# Fitting a nanobody to a SPOR domain-containing protein

A binding site built from strands and loops poses a mixed chemical problem. Here, greasy and aromatic side chains lie among acidic and basic ones, so a binder must cover nonpolar surface without burying charges that have no partner. The target is a SPOR domain-containing protein from Actinocatenispora, possibly just one domain of it, and the binder is a 118-residue nanobody.

Target sequence: MTVVRGWWNGQDDPVRRQQVVIHERSGRWRVDHLGPRESYEYVSCADPRQADAEAARFLARGTGWRPLT

Starting nanobody: QVQLVEYGGGSVQAGGYLRLSCVASGSTDPILKYGWYRQAPGKERELVASITLFGITTYADSVKGRFTISRDNAKNTVYLQMNSLKPEDTAVYYCAALDLSDNPQRYWGQGTQVTVSS

Residues are numbered sequentially along each chain, without an antibody numbering scheme. All structures and effects on binding are computed, and none has been tested experimentally. Every mutation is in the nanobody, and each variant is compared with the working design, the best one up to that point.

## CDR1 and CDR2 around target Arg17 and Gln19

The first variant, p.Thr58Ser, ranks about level with the start and is not kept. The starting nanobody has no reliable placement on the target. With this CDR2 residue one methyl group smaller, the model shows Ser58 hydrogen-bonding to the backbone of target Asp12 and resting against Arg17, but these contacts bring no clear gain.

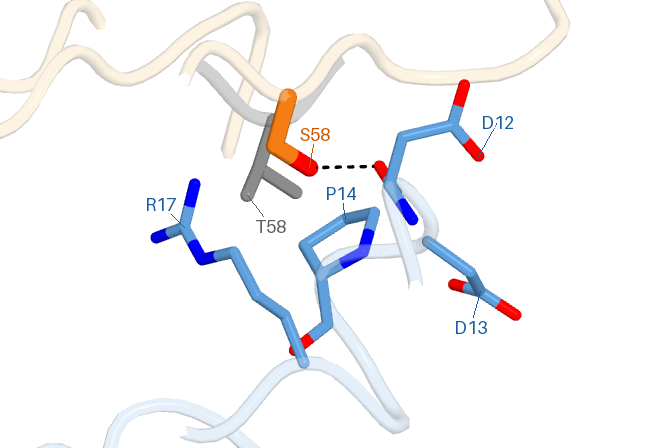
The p.Thr58Ser site near target Asp12, Pro14 and Arg17, with the old side chain gray, the new one orange and target residues blue. Dashes in these pictures mark polar contacts in a single prediction; only those that persist from model to model count as bonds in the text.

With p.Lys33Glu, the modelled interface improves greatly. The new CDR1 glutamate forms a salt bridge with target Arg17. A lysine would bring positive charge toward that arginine, so the reversal probably turns repulsion into attraction. This becomes the working design.

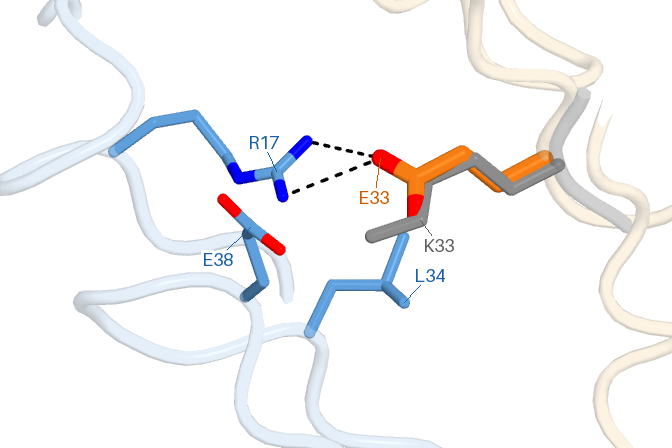
The p.Lys33Glu site with target Arg17, Leu34 and Glu38.

Next, p.Thr52Phe is computed to be strongly unfavorable. In CDR2, Thr52 packs against target Gln19 and hydrogen-bonds to it. Phenylalanine cannot make that bond and needs much more room, which may be why the model no longer settles on a binding geometry.

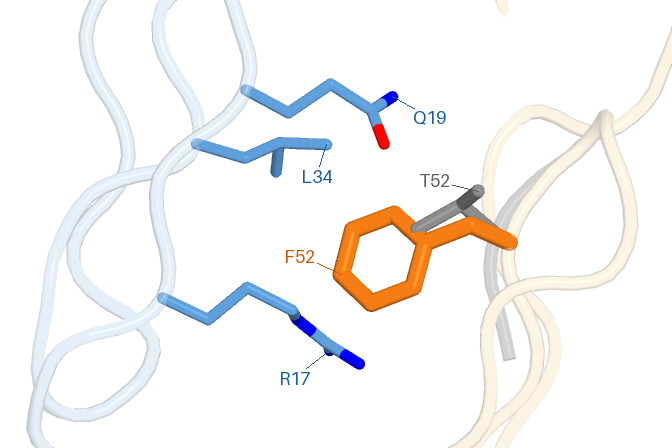
The p.Thr52Phe site with target Arg17, Gln19 and Leu34.

## CDR3 and the target's tyrosines

Swapping an amide for a hydrocarbon with p.Asn103Leu leaves the ranking essentially unchanged, and Asn103 stays. Either CDR3 residue only grazes target Tyr42, so its polarity seems to matter little.

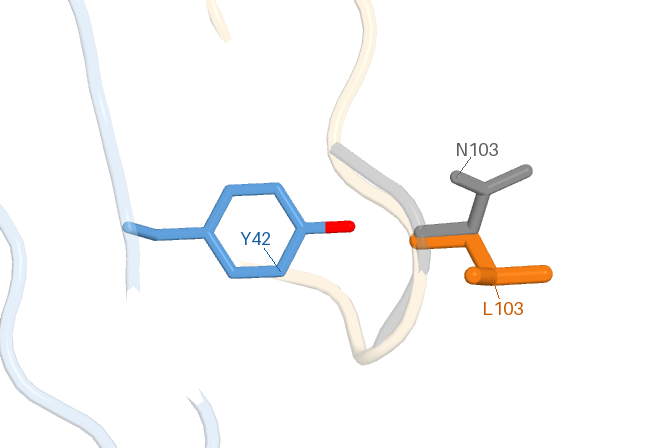
The p.Asn103Leu site beside target Tyr42.

The combination p.Leu32Phe/p.Leu98Met/p.Asp102Trp ranks far worse. Beforehand, Leu32 in CDR1 lies against target Leu34, while in CDR3 Leu98 meets target Tyr40 and Asp102 pairs with target Arg28. Afterward, the placement is uncertain. Two hydrophobic contacts are reshaped and a negative charge is removed at once, so no single mutation can be blamed.

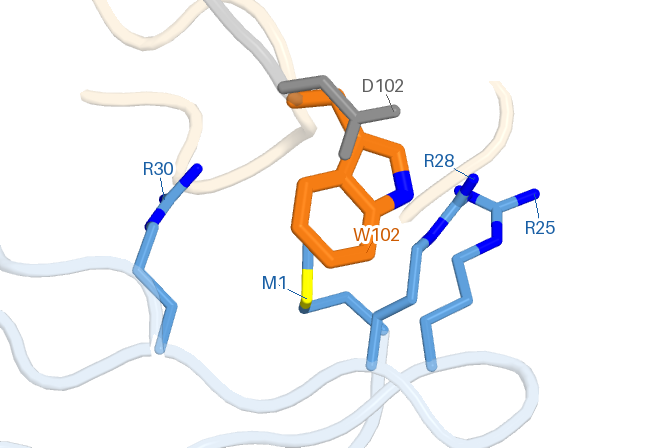
The p.Asp102Trp site with target Arg25, Arg28 and Arg30.

On its own, p.Leu98Phe is predicted to destabilize the complex severely. Leucine's contact with target Tyr40 gives way to an unresolved pose. Stacking two aromatic rings sounds attractive, but this spot may suit a compact, branched side chain better.

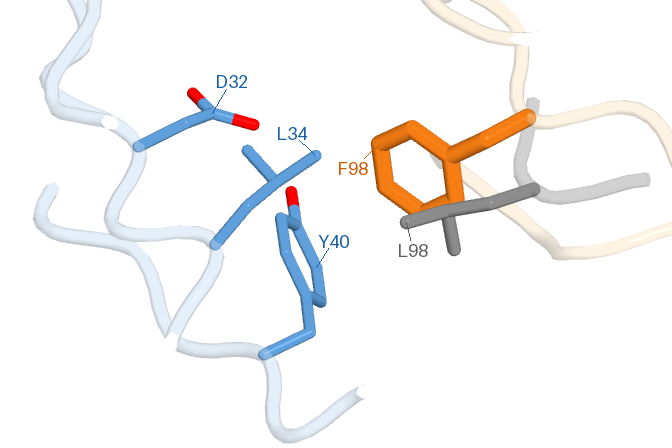
The p.Leu98Phe site with target Asp32, Leu34 and Tyr40.

## CDR2 from target Asp12 to Leu68

The variant p.Tyr59Trp is computed to be roughly neutral and is set aside. Both residues make the same backbone-to-backbone hydrogen bond with target Asp12, an interaction that does not involve the ring.

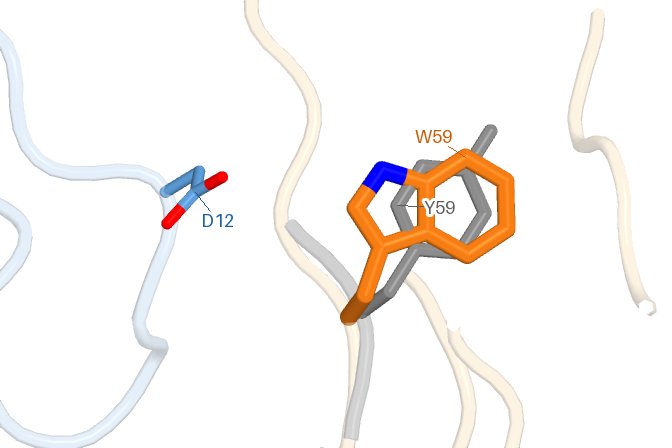
The p.Tyr59Trp site beside target Asp12.

The modelled interface deteriorates sharply with p.Ile56Glu. Ile56 lies against target Trp8 and Leu68, whereas the glutamate variant finds no dependable pose. The likely cost is taking a carboxylate out of water and pressing it onto a hydrophobic patch.

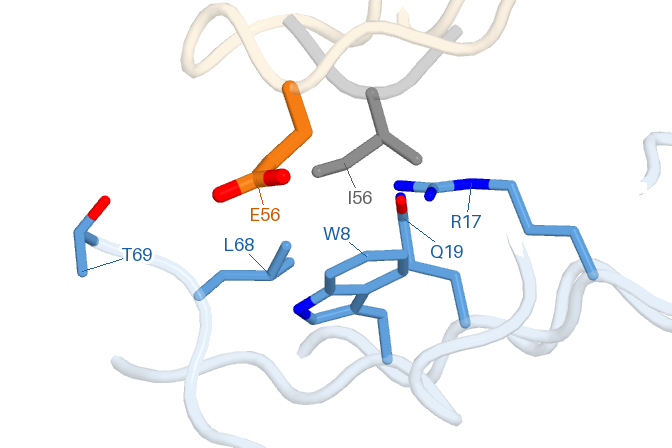
The p.Ile56Glu site with target Trp8, Gln19 and Leu68.

Adding a hydroxyl through p.Phe54Tyr is computed to be favorable. Phe54 contacts target Val3, Gln19, Val21 and Leu68. Tyrosine gives up the Gln19 contact, keeps the three hydrophobic ones and adds a hydrogen bond to target His23. The ring appears to preserve the packing while its polar tip finds a partner. Tyr54 joins Glu33 in the working design.

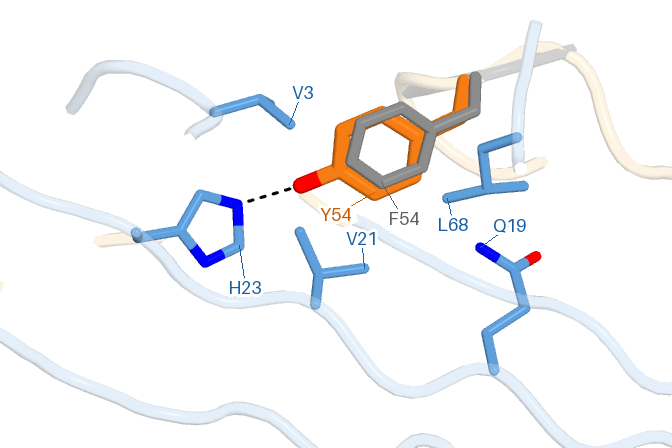
The p.Phe54Tyr site with target Val3, Val21, His23 and Leu68.

By the score, p.Thr52Leu is far inferior. Thr52 now touches target Leu34 as well as hydrogen-bonding to Gln19, and with leucine the binding geometry becomes uncertain. As with phenylalanine, a larger nonpolar group seems a poor substitute in this setting.

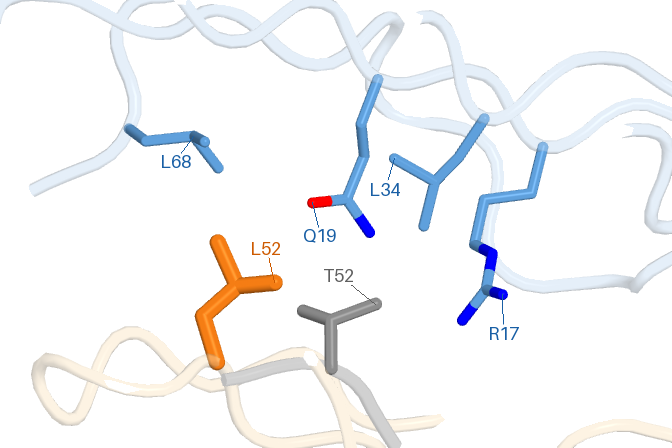
The p.Thr52Leu site with target Arg17, Gln19, Leu34 and Leu68.

## The CDR3 edge at target Glu38

With p.Arg106Asn, the design ranks much worse and loses its defined placement. Arg106 only brushes target Glu38 and Tyr40, so direct contacts do not explain the size of the drop. Losing a positive charge near Glu38 may contribute.

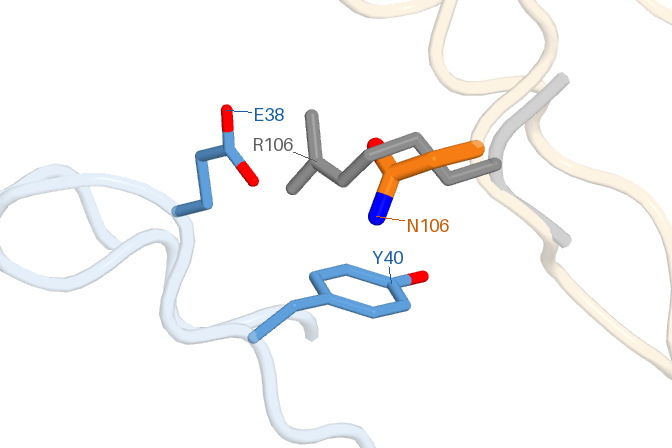
The p.Arg106Asn site with target Glu38 and Tyr40.

## CDR2 and its neighboring loops across the target's strands

The triple mutation p.Leu53Ile/p.Thr58Ile/p.Ser101Gly is computed to be highly unfavorable. Position 53 has no consistent target contact either way, Ile58 covers target Asp12, Asp13, Pro14 and Arg17 as threonine does, and Gly101 in CDR3 retains serine's backbone hydrogen bond to target Arg30. These unchanged contacts leave the loss unexplained.

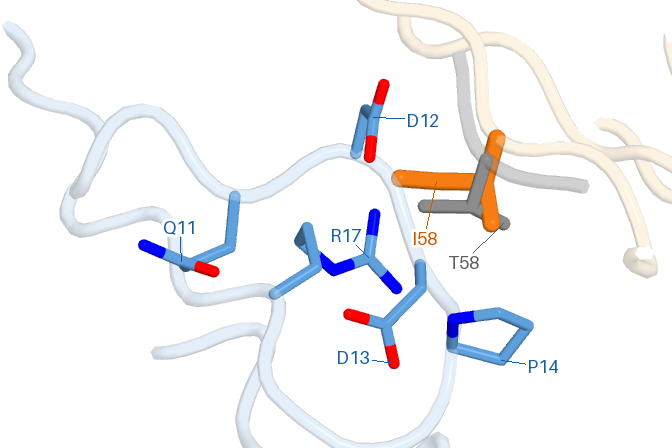
The p.Thr58Ile site with target Asp12, Asp13, Pro14 and Arg17.

Under p.Glu33Trp/p.Ser50Leu/p.Tyr54Phe, the modelled interface deteriorates badly and no clear pose remains. The variant sacrifices Glu33's salt bridge to target Arg17 and Tyr54's bond to target His23, and enlarges Ser50, which just reaches Arg17. Since Phe54 was compatible with a pose earlier, the two bulky groups near the arginine are the likelier culprits, although neither is tested alone.

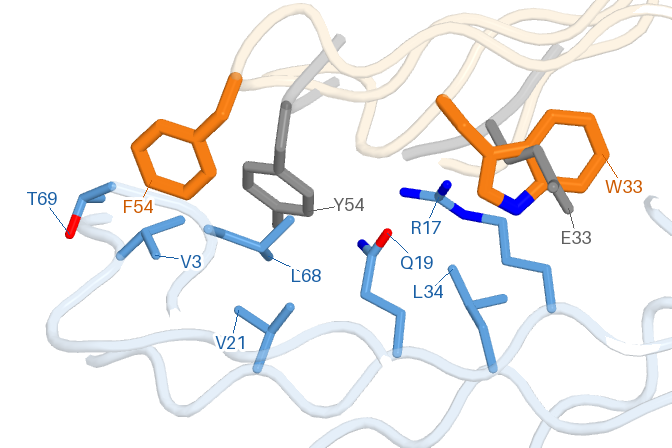
The p.Tyr54Phe and p.Glu33Trp sites with target Val3, Arg17, Val21 and Leu68.

Combining p.Thr52Leu/p.Thr58Ile/p.Ser101Gly is predicted to stabilize the complex. The nanobody shifts on the target. Leu52 leaves threonine's partners, Gln19 and Leu34, for target Trp8 and Leu68. Ile58 also reaches Trp8 while staying on Asp12, and Gly101 keeps the backbone bond to Arg30. In CDR1, Asp29 gains packing and a hydrogen bond to the backbone of target Met1, and Leu32 gains target Val21. Framework residues Tyr37 and Leu47 let go of target Glu38.

Each of these mutations appeared in an earlier variant that fared poorly. Together they seem to support a different fit, with a hydrophobic cluster around Trp8, so the credit belongs to the set. All three enter the working design.

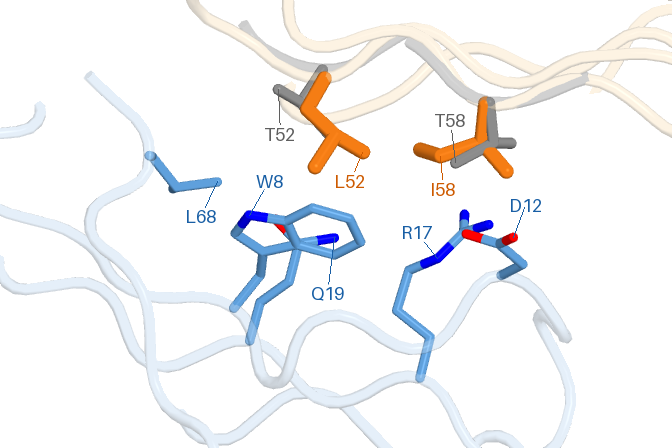
The p.Thr58Ile and p.Thr52Leu sites with target Trp8, Asp12, Gln19 and Leu68, the old binder overlaid on the new pose.

Against this new reference, p.Pro30Ser/p.Leu52Ala/p.Ile58Gln ranks far worse. The pose moves again. Ala52 only skims target Arg17 and Gln19, while Gln58 lies on Pro14 and Arg17 and hydrogen-bonds to Glu38, so both positions abandon Trp8. Ser30 in CDR1, like proline, makes only glancing contact. The framework returns to Glu38 as the CDR1 contacts just gained disappear. Dismantling the hydrophobic cluster is a plausible cause.

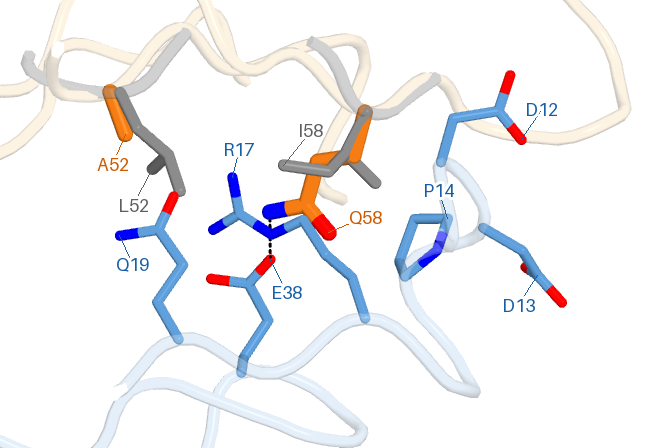
The p.Ile58Gln and p.Leu52Ala sites with target Pro14, Arg17, Gln19 and Glu38, the old binder overlaid on the new pose.

## Around the target's N-terminus and Arg30

The variant p.Asp29Gln/p.Leu32Trp/p.Gln105Tyr is markedly inferior by the score. Gln29 keeps the bond to the backbone of target Met1 but loses aspartate's salt bridge to Arg25. Trp32 trades target Leu34 for Val3, Leu68 and a hydrogen bond to Gln19, while retaining Val21. In CDR3, Tyr105 loses glutamine's faint contact with target Tyr40.

Elsewhere, Leu52 comes off target Trp8, Leu53 comes off Val3, and the nanobody's Asp61 approaches the like-charged target Asp12. Tryptophan may be gaining its contacts at the expense of CDR2, though its effect is not isolated.

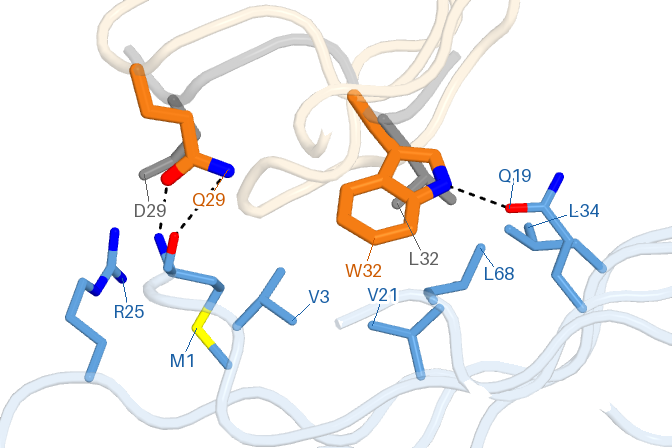
The p.Leu32Trp and p.Asp29Gln sites with target Met1, Val3, Val21 and Arg25.

The set p.Tyr54Phe/p.Asp102Ile/p.Arg106Tyr is computed to be unfavorable. In the working design's current pose, Tyr54 hydrogen-bonds to the backbone of target Val3. Phenylalanine loses that bond but still packs on Leu68 and Thr69. Position 102 switches its backbone hydrogen bond from target Tyr42 to Arg30. Tyr106 merely rests on target Glu38, where arginine makes a salt bridge along with a hydrogen bond to Tyr40. Leu98 also loses target Leu34 and Tyr40, and new contacts from Asn103 to Tyr40 apparently fail to compensate.

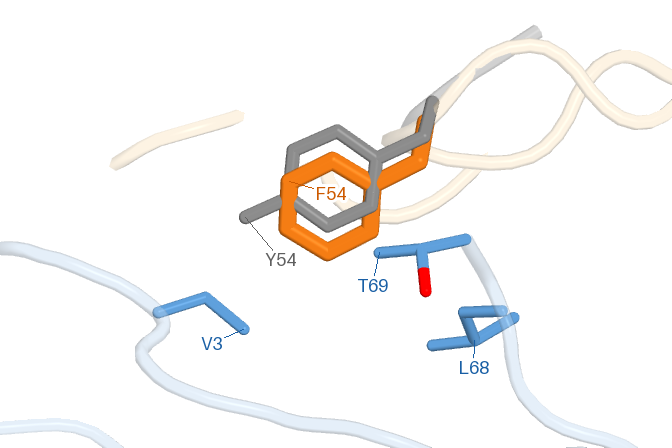
The p.Tyr54Phe site with target Val3, Leu68 and Thr69.

With p.Gly101Pro, the complex is predicted to be much less stable. Proline keeps the backbone bond to target Arg30 and even adds contact with Met1. However, Leu98 loses target Tyr40, and both Asp102 and Pro104 lose target Tyr42. The rigid ring probably forces CDR3 out of a shape that glycine allows.

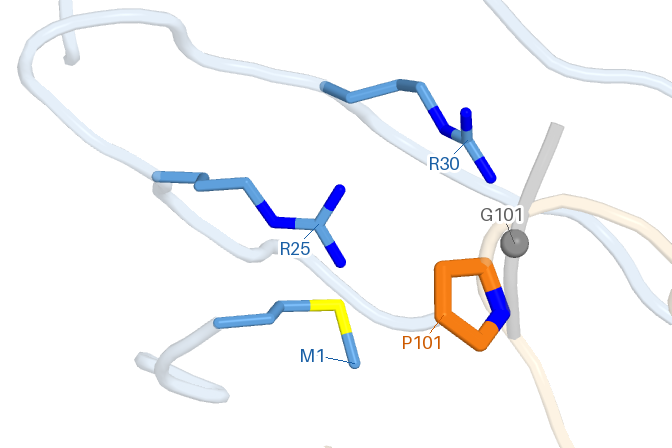
The p.Gly101Pro site with target Met1, Arg25 and Arg30.

## What this target wants from a binder

The best design carries p.Lys33Glu/p.Thr52Leu/p.Phe54Tyr/p.Thr58Ile/p.Ser101Gly. It ranks far better than the start and has a confidently predicted interface.

Final nanobody: QVQLVEYGGGSVQAGGYLRLSCVASGSTDPILEYGWYRQAPGKERELVASILLYGITIYADSVKGRFTISRDNAKNTVYLQMNSLKPEDTAVYYCAALDLGDNPQRYWGQGTQVTVSS

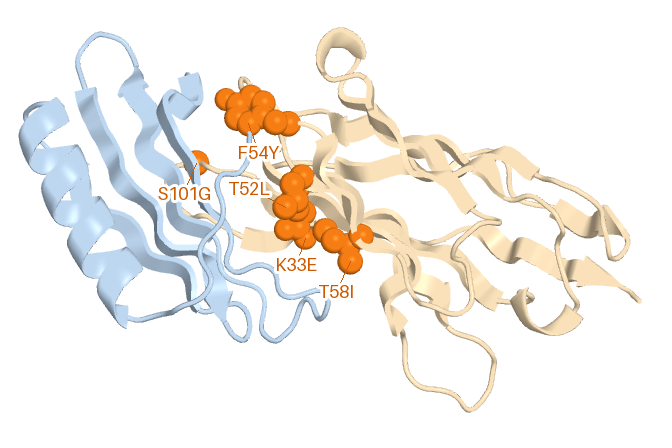
The final complex, with the target pale blue, the nanobody pale orange and side chains that differ from the start as orange spheres.

The predictions favor an aliphatic CDR2 cluster, with Leu52, Ile56 and Ile58 on target Trp8 and the first two also on Leu68. Leu52 and Ile58 help only as part of a set with Gly101. Beside them, position 54 prefers tyrosine, which combines packing with a hydrogen bond. Leucines at 32, 98 and 100 cover target Leu34 and its neighbors, while Pro104 rests on target Tyr40 and Tyr42.

The models also favor complementary charges. The clearest case is Glu33 opposite target Arg17, accompanied by Asp29 opposite Arg25 and Arg106 opposite Glu38. CDR3 bonds through its backbone to target Arg30 and Tyr42, and seems to need a small, unconstrained residue at 101.

The predictions argue against lysine at 33, an acid at 56, phenylalanine at 52 or 98, proline at 101 and loss of arginine at 106. They also argue against judging a side chain by its own contacts alone, because a local gain can coincide with losses across the rest of a loop.